Changing a minibinder against rubrerythrin

A protein surface that mixes oily side chains with charged ones poses a double problem: a binder must cover the former without stranding the latter away from water. The helical site on bacterial rubrerythrin considered here was such a surface, and its partner was a 92-residue minibinder.

Target sequence: MNVFDLAMEMEKNGEKYYRQLAEKTTNSGMKNILGMLAEDEVKHFQILQKLKDSSQVELLSTPILSGSKNVFQQLYDNKNWDDIPVNQVDLYKKAREIETNSFNFYMEKARAHTDPATQKMFFLIAEEEKRHEFLLDHIIQFVSRPQTWLENAEFNHLDQY

Starting binder: QKLTKEELLSKYSPEDRKIIKKVLKVLKEVLNIDFNNPDVDLTYEQSEKGVKKLKKQGVSRFDAYYFIHELQKLVKQGDLSNELVKEIIELN

Backbone model:
């Protein structure tokens, strides 16, 4: 199985995991954030498919950190934290582990790959996976203590360059 | 199983060794990494801070991220130590 097929399978499994997490929450803000994460995995899959077909590709950066900050700001403004599934913290820790593994995969494959366009694209995807890992670190804290995390405006850390 | 200085450096080209020395110095002096701690796990903010510092020293963003990741793996595997890092940084 070539590197593109392996990476495409990883991205598809990541998308499925985020959609499964979204089904396990009724909070519309959490569904929105999990949906954005799932759509980033779809974007990566499509990029990999084009790279496999030797098509020209461009990664359009997703502003997932600022977008998620805006969702958390709305949760805070509306005091919408009563339906956060605090008993599901381990599911989000698993998602973070998946993102760490994806980052490691893309960094290793980018270094090993000889085609400069593919190497650059793997690195850009790796940077997005690192931002996903960072977002999930904050989601884990949020799910662990939703009211306190929002009241302390800890989501502002997502917007620090 | 800790590596000797010669064993570690033999894995890398002379060009990569120059980058590695810069990265180890940033990890030690800017990020305060304990190379004896196998549970090391740099945050996003620490990684970006290290990459930004290395870019100012002429290291590409890709190489900075790659070698920060690579050296962190060596710490987790027990292949680096504070003593070994000090030896490498002090090389001429």
């Amino acid at each position: 199985m070539n590197v593109f097929d392996l990476a495409m399978e990883m991205e598809k499994n990541g998308e499925k995991y985020y959609r499964q997490l979204a089904e396990k929450t009724t909070n519309s803000g959490m569904k929105n954030i999990l949906g954005m994460l799932a759509e980033d995995e779809v974007k990566h899959f499509q990029i990999l498919q084009k790279l496999k077909d030797s098509s020209q590709v461009e990664l359009l950066s997703t502003p997932i950190l600022s977008g998620s900050k805006n969702v958390f700001q709305q949760l805070y403004d509306n005091k919408n934290w009563d339906d956060i599934p605090v008993n599901q913290v381990d599911l989000y820790k698993k998602a973070r582990e998946i993102e760490t593994n994806s980052f490691n995969f893309y960094m290793e494959k980018a270094r090993a790959h000889t085609d400069p366009a593919t190497q650059k694209m793997f690195f850009l995807i790796a940077e997005e996976e690192k931002r996903h890992e960072f977002l999930l670190d904050h989601i884990i804290q949020f799910v662990s203590r939703p009211q306190t995390w929002l009241e302390n405006a800890e989501f502002n850390h997502l917007d620090q360059y | 199983q800790k590596l000797t200085k010669e064993e570690l450096l033999s894995k890398y080209s002379p060009e990569d060794r120059k980058i590695i020395k810069k990265v180890l110095k940033v990890l030690k002096e800017v990020l305060n990494i304990d190379f004896n701690n196998p549970d090391v796990d740099l945050t996003y903010e620490q990684s970006e801070k290290g990459v930004k510092k290395l870019k100012k020293q002429g290291v590409s963003r890709f190489d900075a991220y790659y070698f920060i990741h690579e050296l962190q793996k060596l710490v987790k595997q027990g292949d680096l130590s504070n003593e070994l890092v000090k030896e490498i940084i002090e090389l001429n």

All structures and effects on binding were computed with a model, not measured. Each trial changed the incumbent, the best design up to that point. Changes came in groups, so any explanation is an inference.

Trial 1. The changes were Y44R and Y65W. Binder Y44, in helix 3, had rested on target K130, R131 and F134, and binder Y65, in helix 4, on target F103 and F123. The pair was strongly disfavored by the calculation, which found no reliable binding arrangement. Arginine may have been repelled by the two basic residues, or tryptophan may have been too bulky.

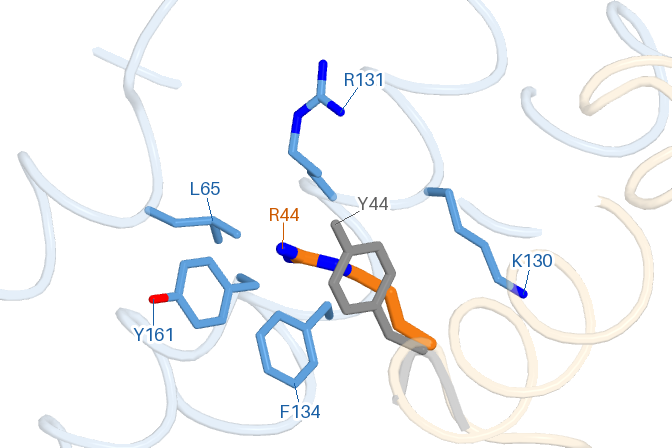
Y44R overlaid on the earlier pose near target K130, R131 and F134, with the old side chain gray, the new one orange and target residues blue. Dashes in these pictures mark polar contacts in a single prediction; the discussion ignores those that don't recur across predictions.

Trial 2. Y44R was combined with D16N and F62A. In the binder, D16 of helix 2 had formed a salt bridge with target R111, while F62 of helix 4 lay against target M107, A110, R111 and F123. Predicted binding weakened greatly, and the placement became uncertain. Losing a charge pair and two aromatic rings offered several possible causes.

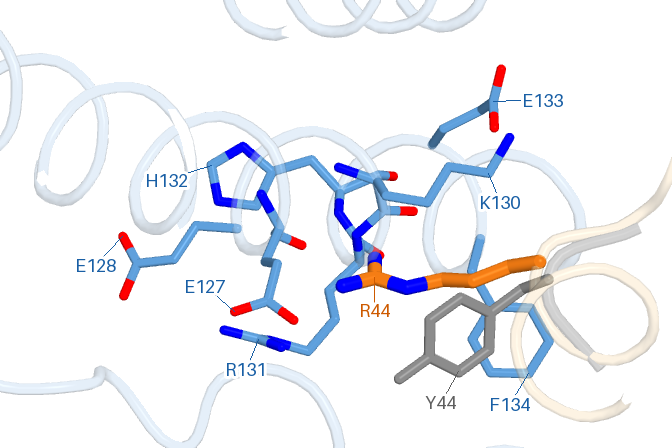
Y44R superimposed on the earlier pose beside target K130, R131 and F134.

Trial 3. N36D and D79L altered loop residues with no lasting target contact, while H69N replaced a helix 4 histidine that touched and hydrogen-bonded to target N104. The predicted effect was positive, and all three were carried forward. The smaller asparagine kept the hydrogen bond, and the loop positions stayed off the target, so the contacts left the gain unexplained.

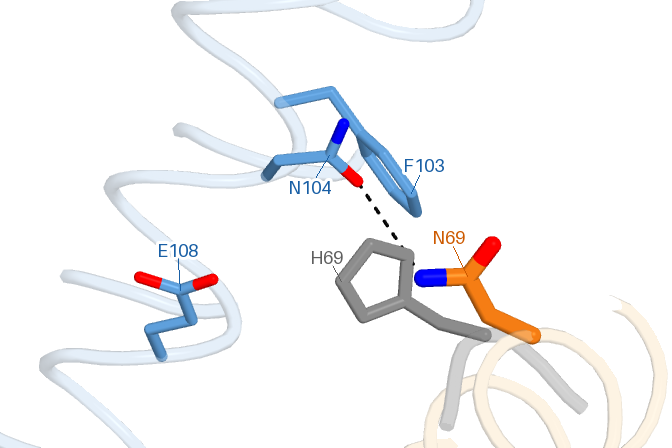
H69N with target F103, N104 and E108.

Trial 4. Y44T, R61A and F62L came together. Binder R61, in helix 4, had leaned on target F123 and paired with E127; the binder's Y44 and F62 covered the patches around target F134 and M107. The changes were expected to reduce affinity. The binder adopted another pose, with T44 disengaged, A61 on target L158, and L62 on target L65, H138 and L158. The smaller side chains probably could not hold the original site.

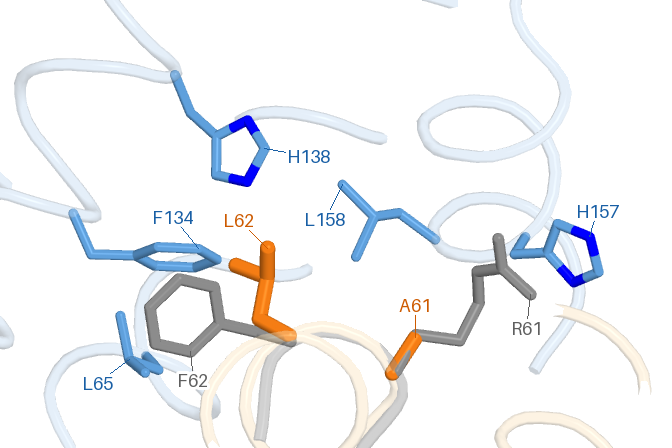
F62L and R61A near target L65, H138 and L158, with the old binder laid onto the new pose.

Trial 5. Y44L and Y66I exchanged two tyrosines for aliphatic residues. The first had contacted target K130, R131, F134 and Y161, and the second, in helix 4, target R111. The calculation heavily disfavored the result and gave no dependable pose. Hydrophobicity alone may not replace a flat ring lying along a lysine or arginine.

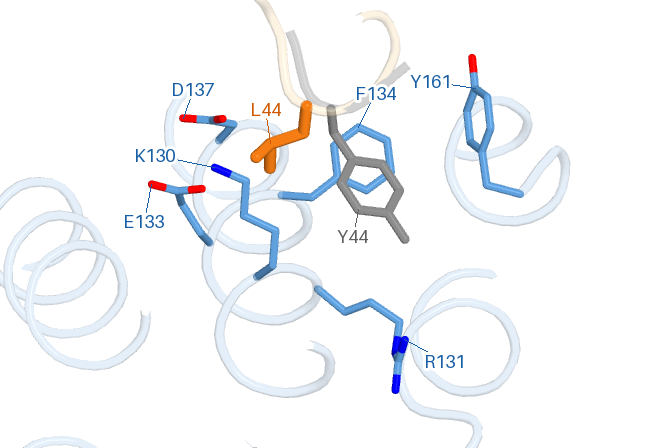
Y44L overlaid on the earlier pose near target K130, R131, F134 and Y161.

Trial 6. Y66N and F67S replaced neighboring helix 4 rings, the first resting on target R111 and the second only grazing it. Binding was predicted to weaken sharply, with no convincing complex. Small polar residues presumably left R111 uncovered and may also have loosened the binder's own packing.

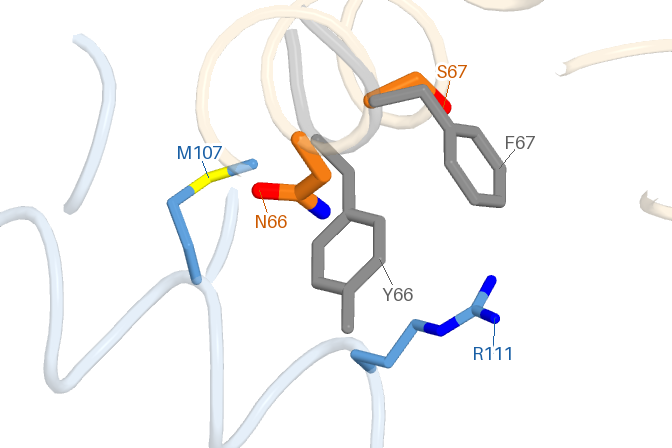
Y66N and F67S superimposed on the earlier pose by target M107 and R111.

Trial 7. E45Y and S47Y both fell in helix 3. Binder E45 had touched target F134 and Y161, hydrogen-bonding to the latter, while S47 had no stable partner. The pair was expected to enhance affinity greatly and joined the incumbent. Y45 lay against target F134, E154, L158 and Y161 and hydrogen-bonded to the L158 backbone, while Y47 reached target K130. Nearby, binder D41 gained a salt bridge to target R96, and binder T43 met target F134 and E154, although Y44 lost target Y161. The rings probably helped by broadening the covered surface.

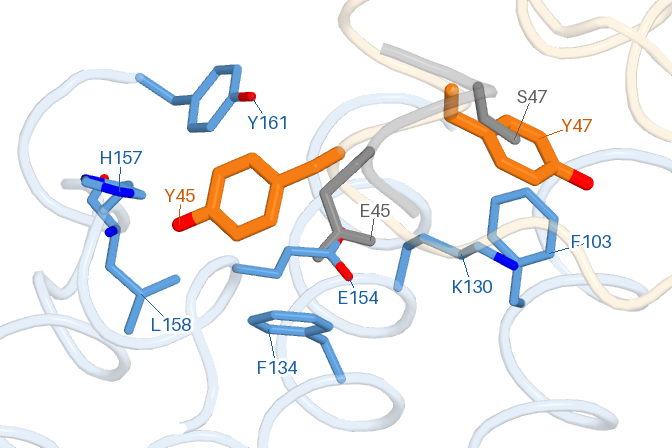
E45Y and S47Y among target K130, F134, E154, L158 and Y161.

Trial 8. Q46W enlarged a helix 3 residue that brushed target E154, and R61K replaced the arginine on target F123 and E127. The predicted effect was strongly negative, and no trustworthy pose emerged. Lysine retained the charge but lacked arginine's flat, multiply hydrogen-bonding tip; alternatively, tryptophan may have crowded the interface.

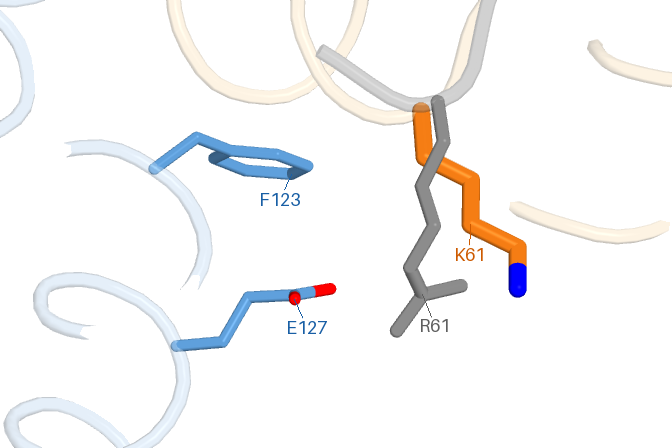
R61K overlaid on the earlier pose with target F123 and E127.

Trial 9. D16Q, T43N and Y45D changed the salt-bridge partner of target R111, a loop threonine on target F134 and E154, and the tyrosine reaching target L158 and Y161. Predicted affinity was essentially unchanged, and the incumbent stayed. Q16 and D45 made no lasting contact, N43 only skimmed target F134, and the bridge to target R96 disappeared. However, binder Y47 gained target F134, and binder Y65 gained target E127 and K130. These contacts may have compensated, suggesting that Y45 was replaceable.

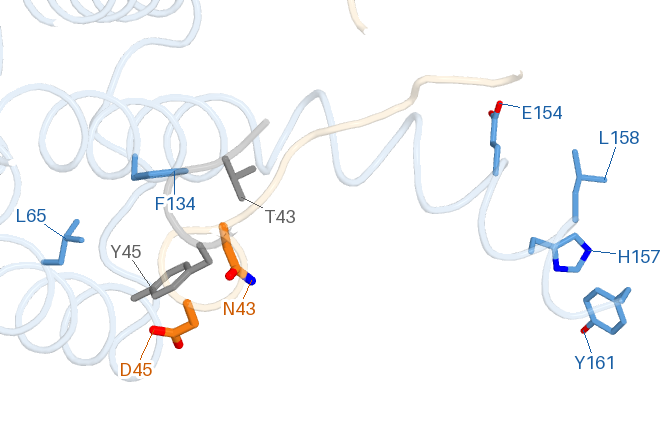
Y45D and T43N near target F134, E154, L158 and Y161.

Trial 10. Y44D and Y66W replaced one tyrosine spanning target L65, K130, R131 and F134 and another covering target M107 and R111. A large reduction in affinity was expected. The pose shifted, and D44 kept only target F134, while W66 added target E108. Binder T43 also lost its contacts. Despite the basic residues nearby, a negative charge apparently could not stand in for the ring at 44.

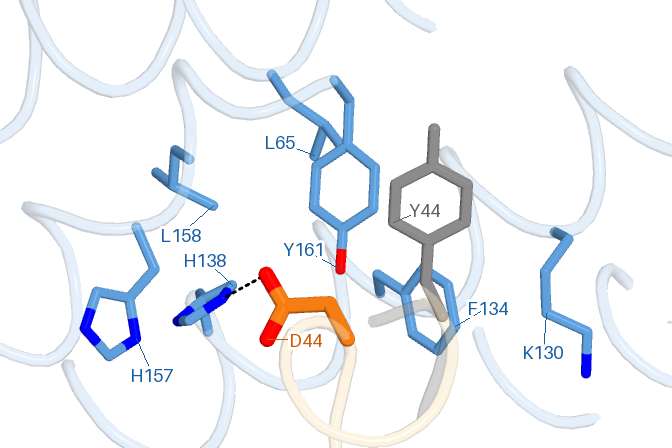
Y44D with target L65, K130, F134 and Y161.

Trial 11. L42W enlarged a loop residue at the fringe of target K130, and Y66K replaced the ring over target M107 and R111. The calculation strongly disfavored them. W42 made a backbone hydrogen bond to target K130, but K66 retained only R111. Binder D16 lost its bridge to R111, and binder T43 left target F134. Placing lysine beside arginine may have disturbed that patch.

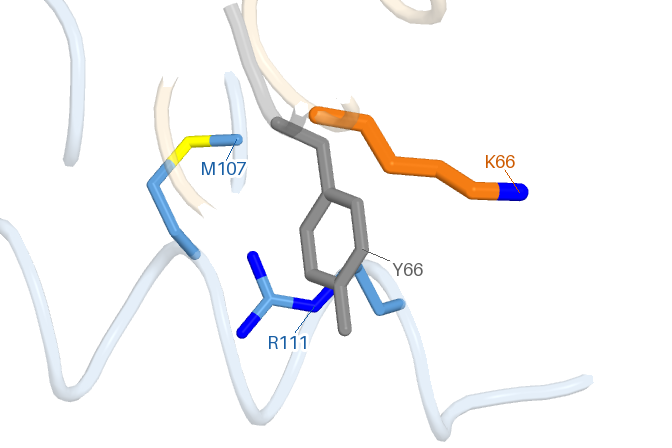
Y66K beside target M107 and R111.

Trial 12. D36N restored the original loop residue at a position away from the target, and Q46N shortened the side chain that brushed target E154. Together they were predicted to strengthen binding, and both were kept. Neither asparagine held a target contact, and binder T43 and Y45 lost interactions with E154, so the contacts offered no clear reason.

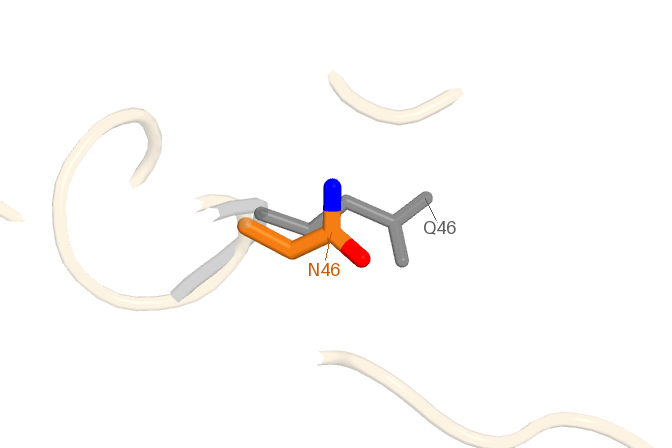
Q46N, with no target residue close enough to be drawn.

Trial 13. Y47I and Y65F altered tyrosines that shared target F103. The first also touched target K130, and the second target M107, F123 and E127. The predicted effect was markedly negative. I47 scarcely reached K130, and binder L42 lost its backbone hydrogen bond to that lysine. F65 kept both target phenylalanines and gained K130, but lost M107 and E127. Either the ring at 47 or the hydroxyl at 65 may have mattered.

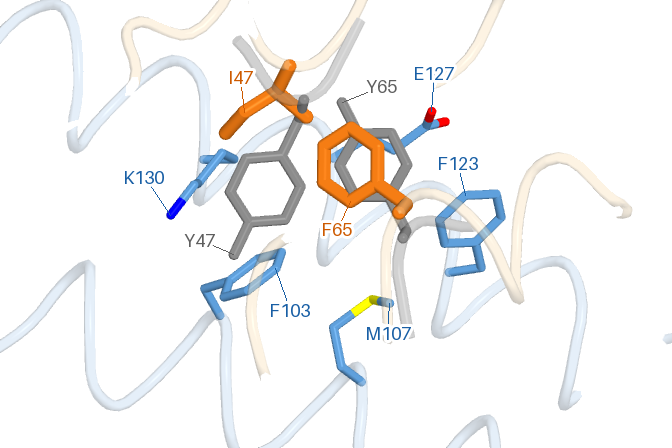
Y65F and Y47I among target F103, M107, F123, E127 and K130.

Trial 14. F62W enlarged the ring on target M107, A110, R111 and F123, while N69P replaced the residue touching target F103 and hydrogen-bonding to N104. Affinity was expected to fall steeply. In a shifted pose, W62 lost A110, P69 disengaged, and binder residues 41 to 43 lost contacts, although binder Y47 gained target F134 and Y161. Tryptophan may have fitted poorly, and proline probably strained helix 4.

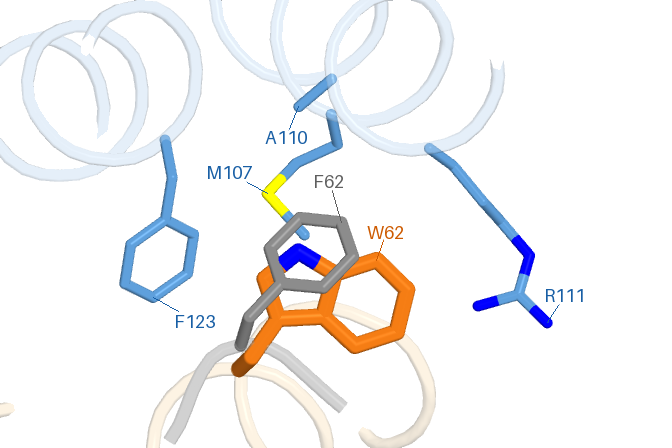
F62W against target M107, A110, R111 and F123.

Trial 15. Y47W and Y66W enlarged the tyrosines on the target's F103/K130 and M107/R111 patches. This combination was heavily disfavored by the calculation. The binder settled differently, with W66 keeping both partners but W47 holding none. The larger rings possibly could not be accommodated in the earlier orientation.

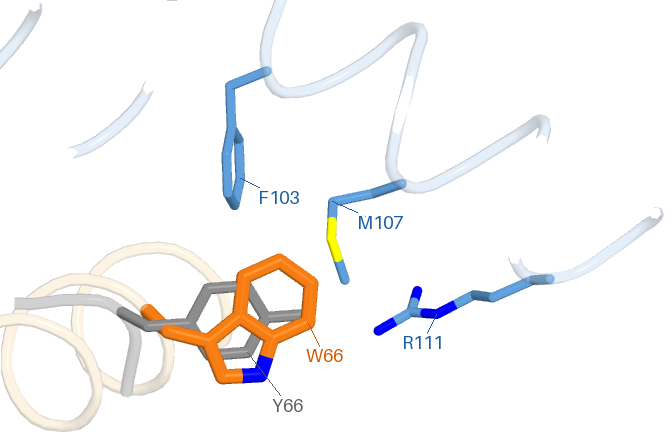
Y66W near target F103, M107 and R111, with the old binder laid onto the new pose.

Trial 16. Y47S removed the ring on target F103 and K130, and K73R changed a helix 4 residue in glancing contact with target N104. Predicted binding was much weaker, and the model could not place the binder reliably. Losing Y47 seemed the likelier cause, consistent with the other replacements there, though K73R was never tested alone.

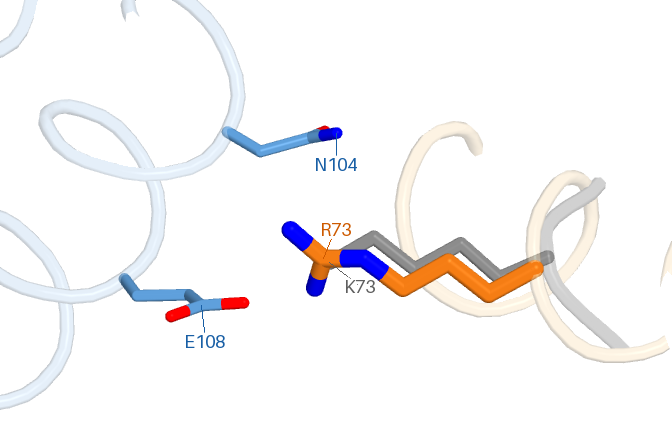
K73R overlaid on the earlier pose near target N104 and E108.

The best design came from trial 12 and differed from the start by E45Y, Q46N, S47Y, H69N and D79L. Its interface was modelled with confidence, and its predicted binding was far stronger than that of the starting binder.

Final binder: QKLTKEELLSKYSPEDRKIIKKVLKVLKEVLNIDFNNPDVDLTYYNYEKGVKKLKKQGVSRFDAYYFINELQKLVKQGLLSNELVKEIIELN

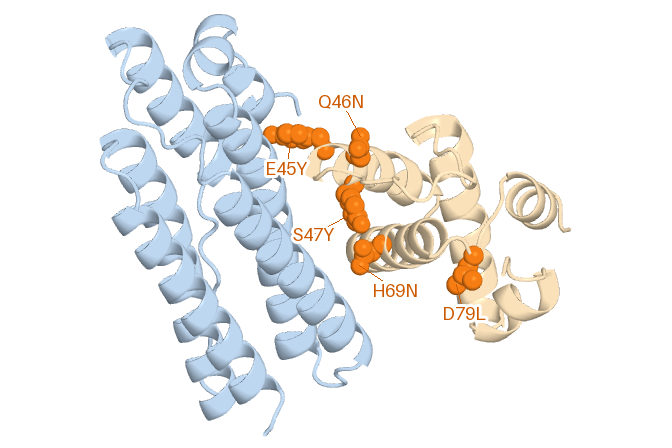
The final complex, with the target pale blue, the binder pale orange and side chains that differ from the start as orange spheres.

Overall, the predictions favored medium-sized aromatic rings covering both the target's hydrophobic residues and the stems of its charged ones. In binder helix 3, that meant tyrosine at 44, over target K130, R131 and F134, and at 47, over target F103 and K130. In helix 4, it meant phenylalanine at 62 and tyrosines at 65 and 66, across target F103, M107, R111 and F123. Around these, the favored design paired binder R61 with target E127 and binder N69 with target N104. Binder Y45 and the salt bridges from D16 and D41 appeared more negotiable.

The calculations argued against small, aliphatic or charged replacements for the central rings, against enlarging them to tryptophan, and against proline in helix 4. Because no change was tested alone, these preferences rested on combinations, with the most repeated support for the tyrosines at 44, 47 and 66.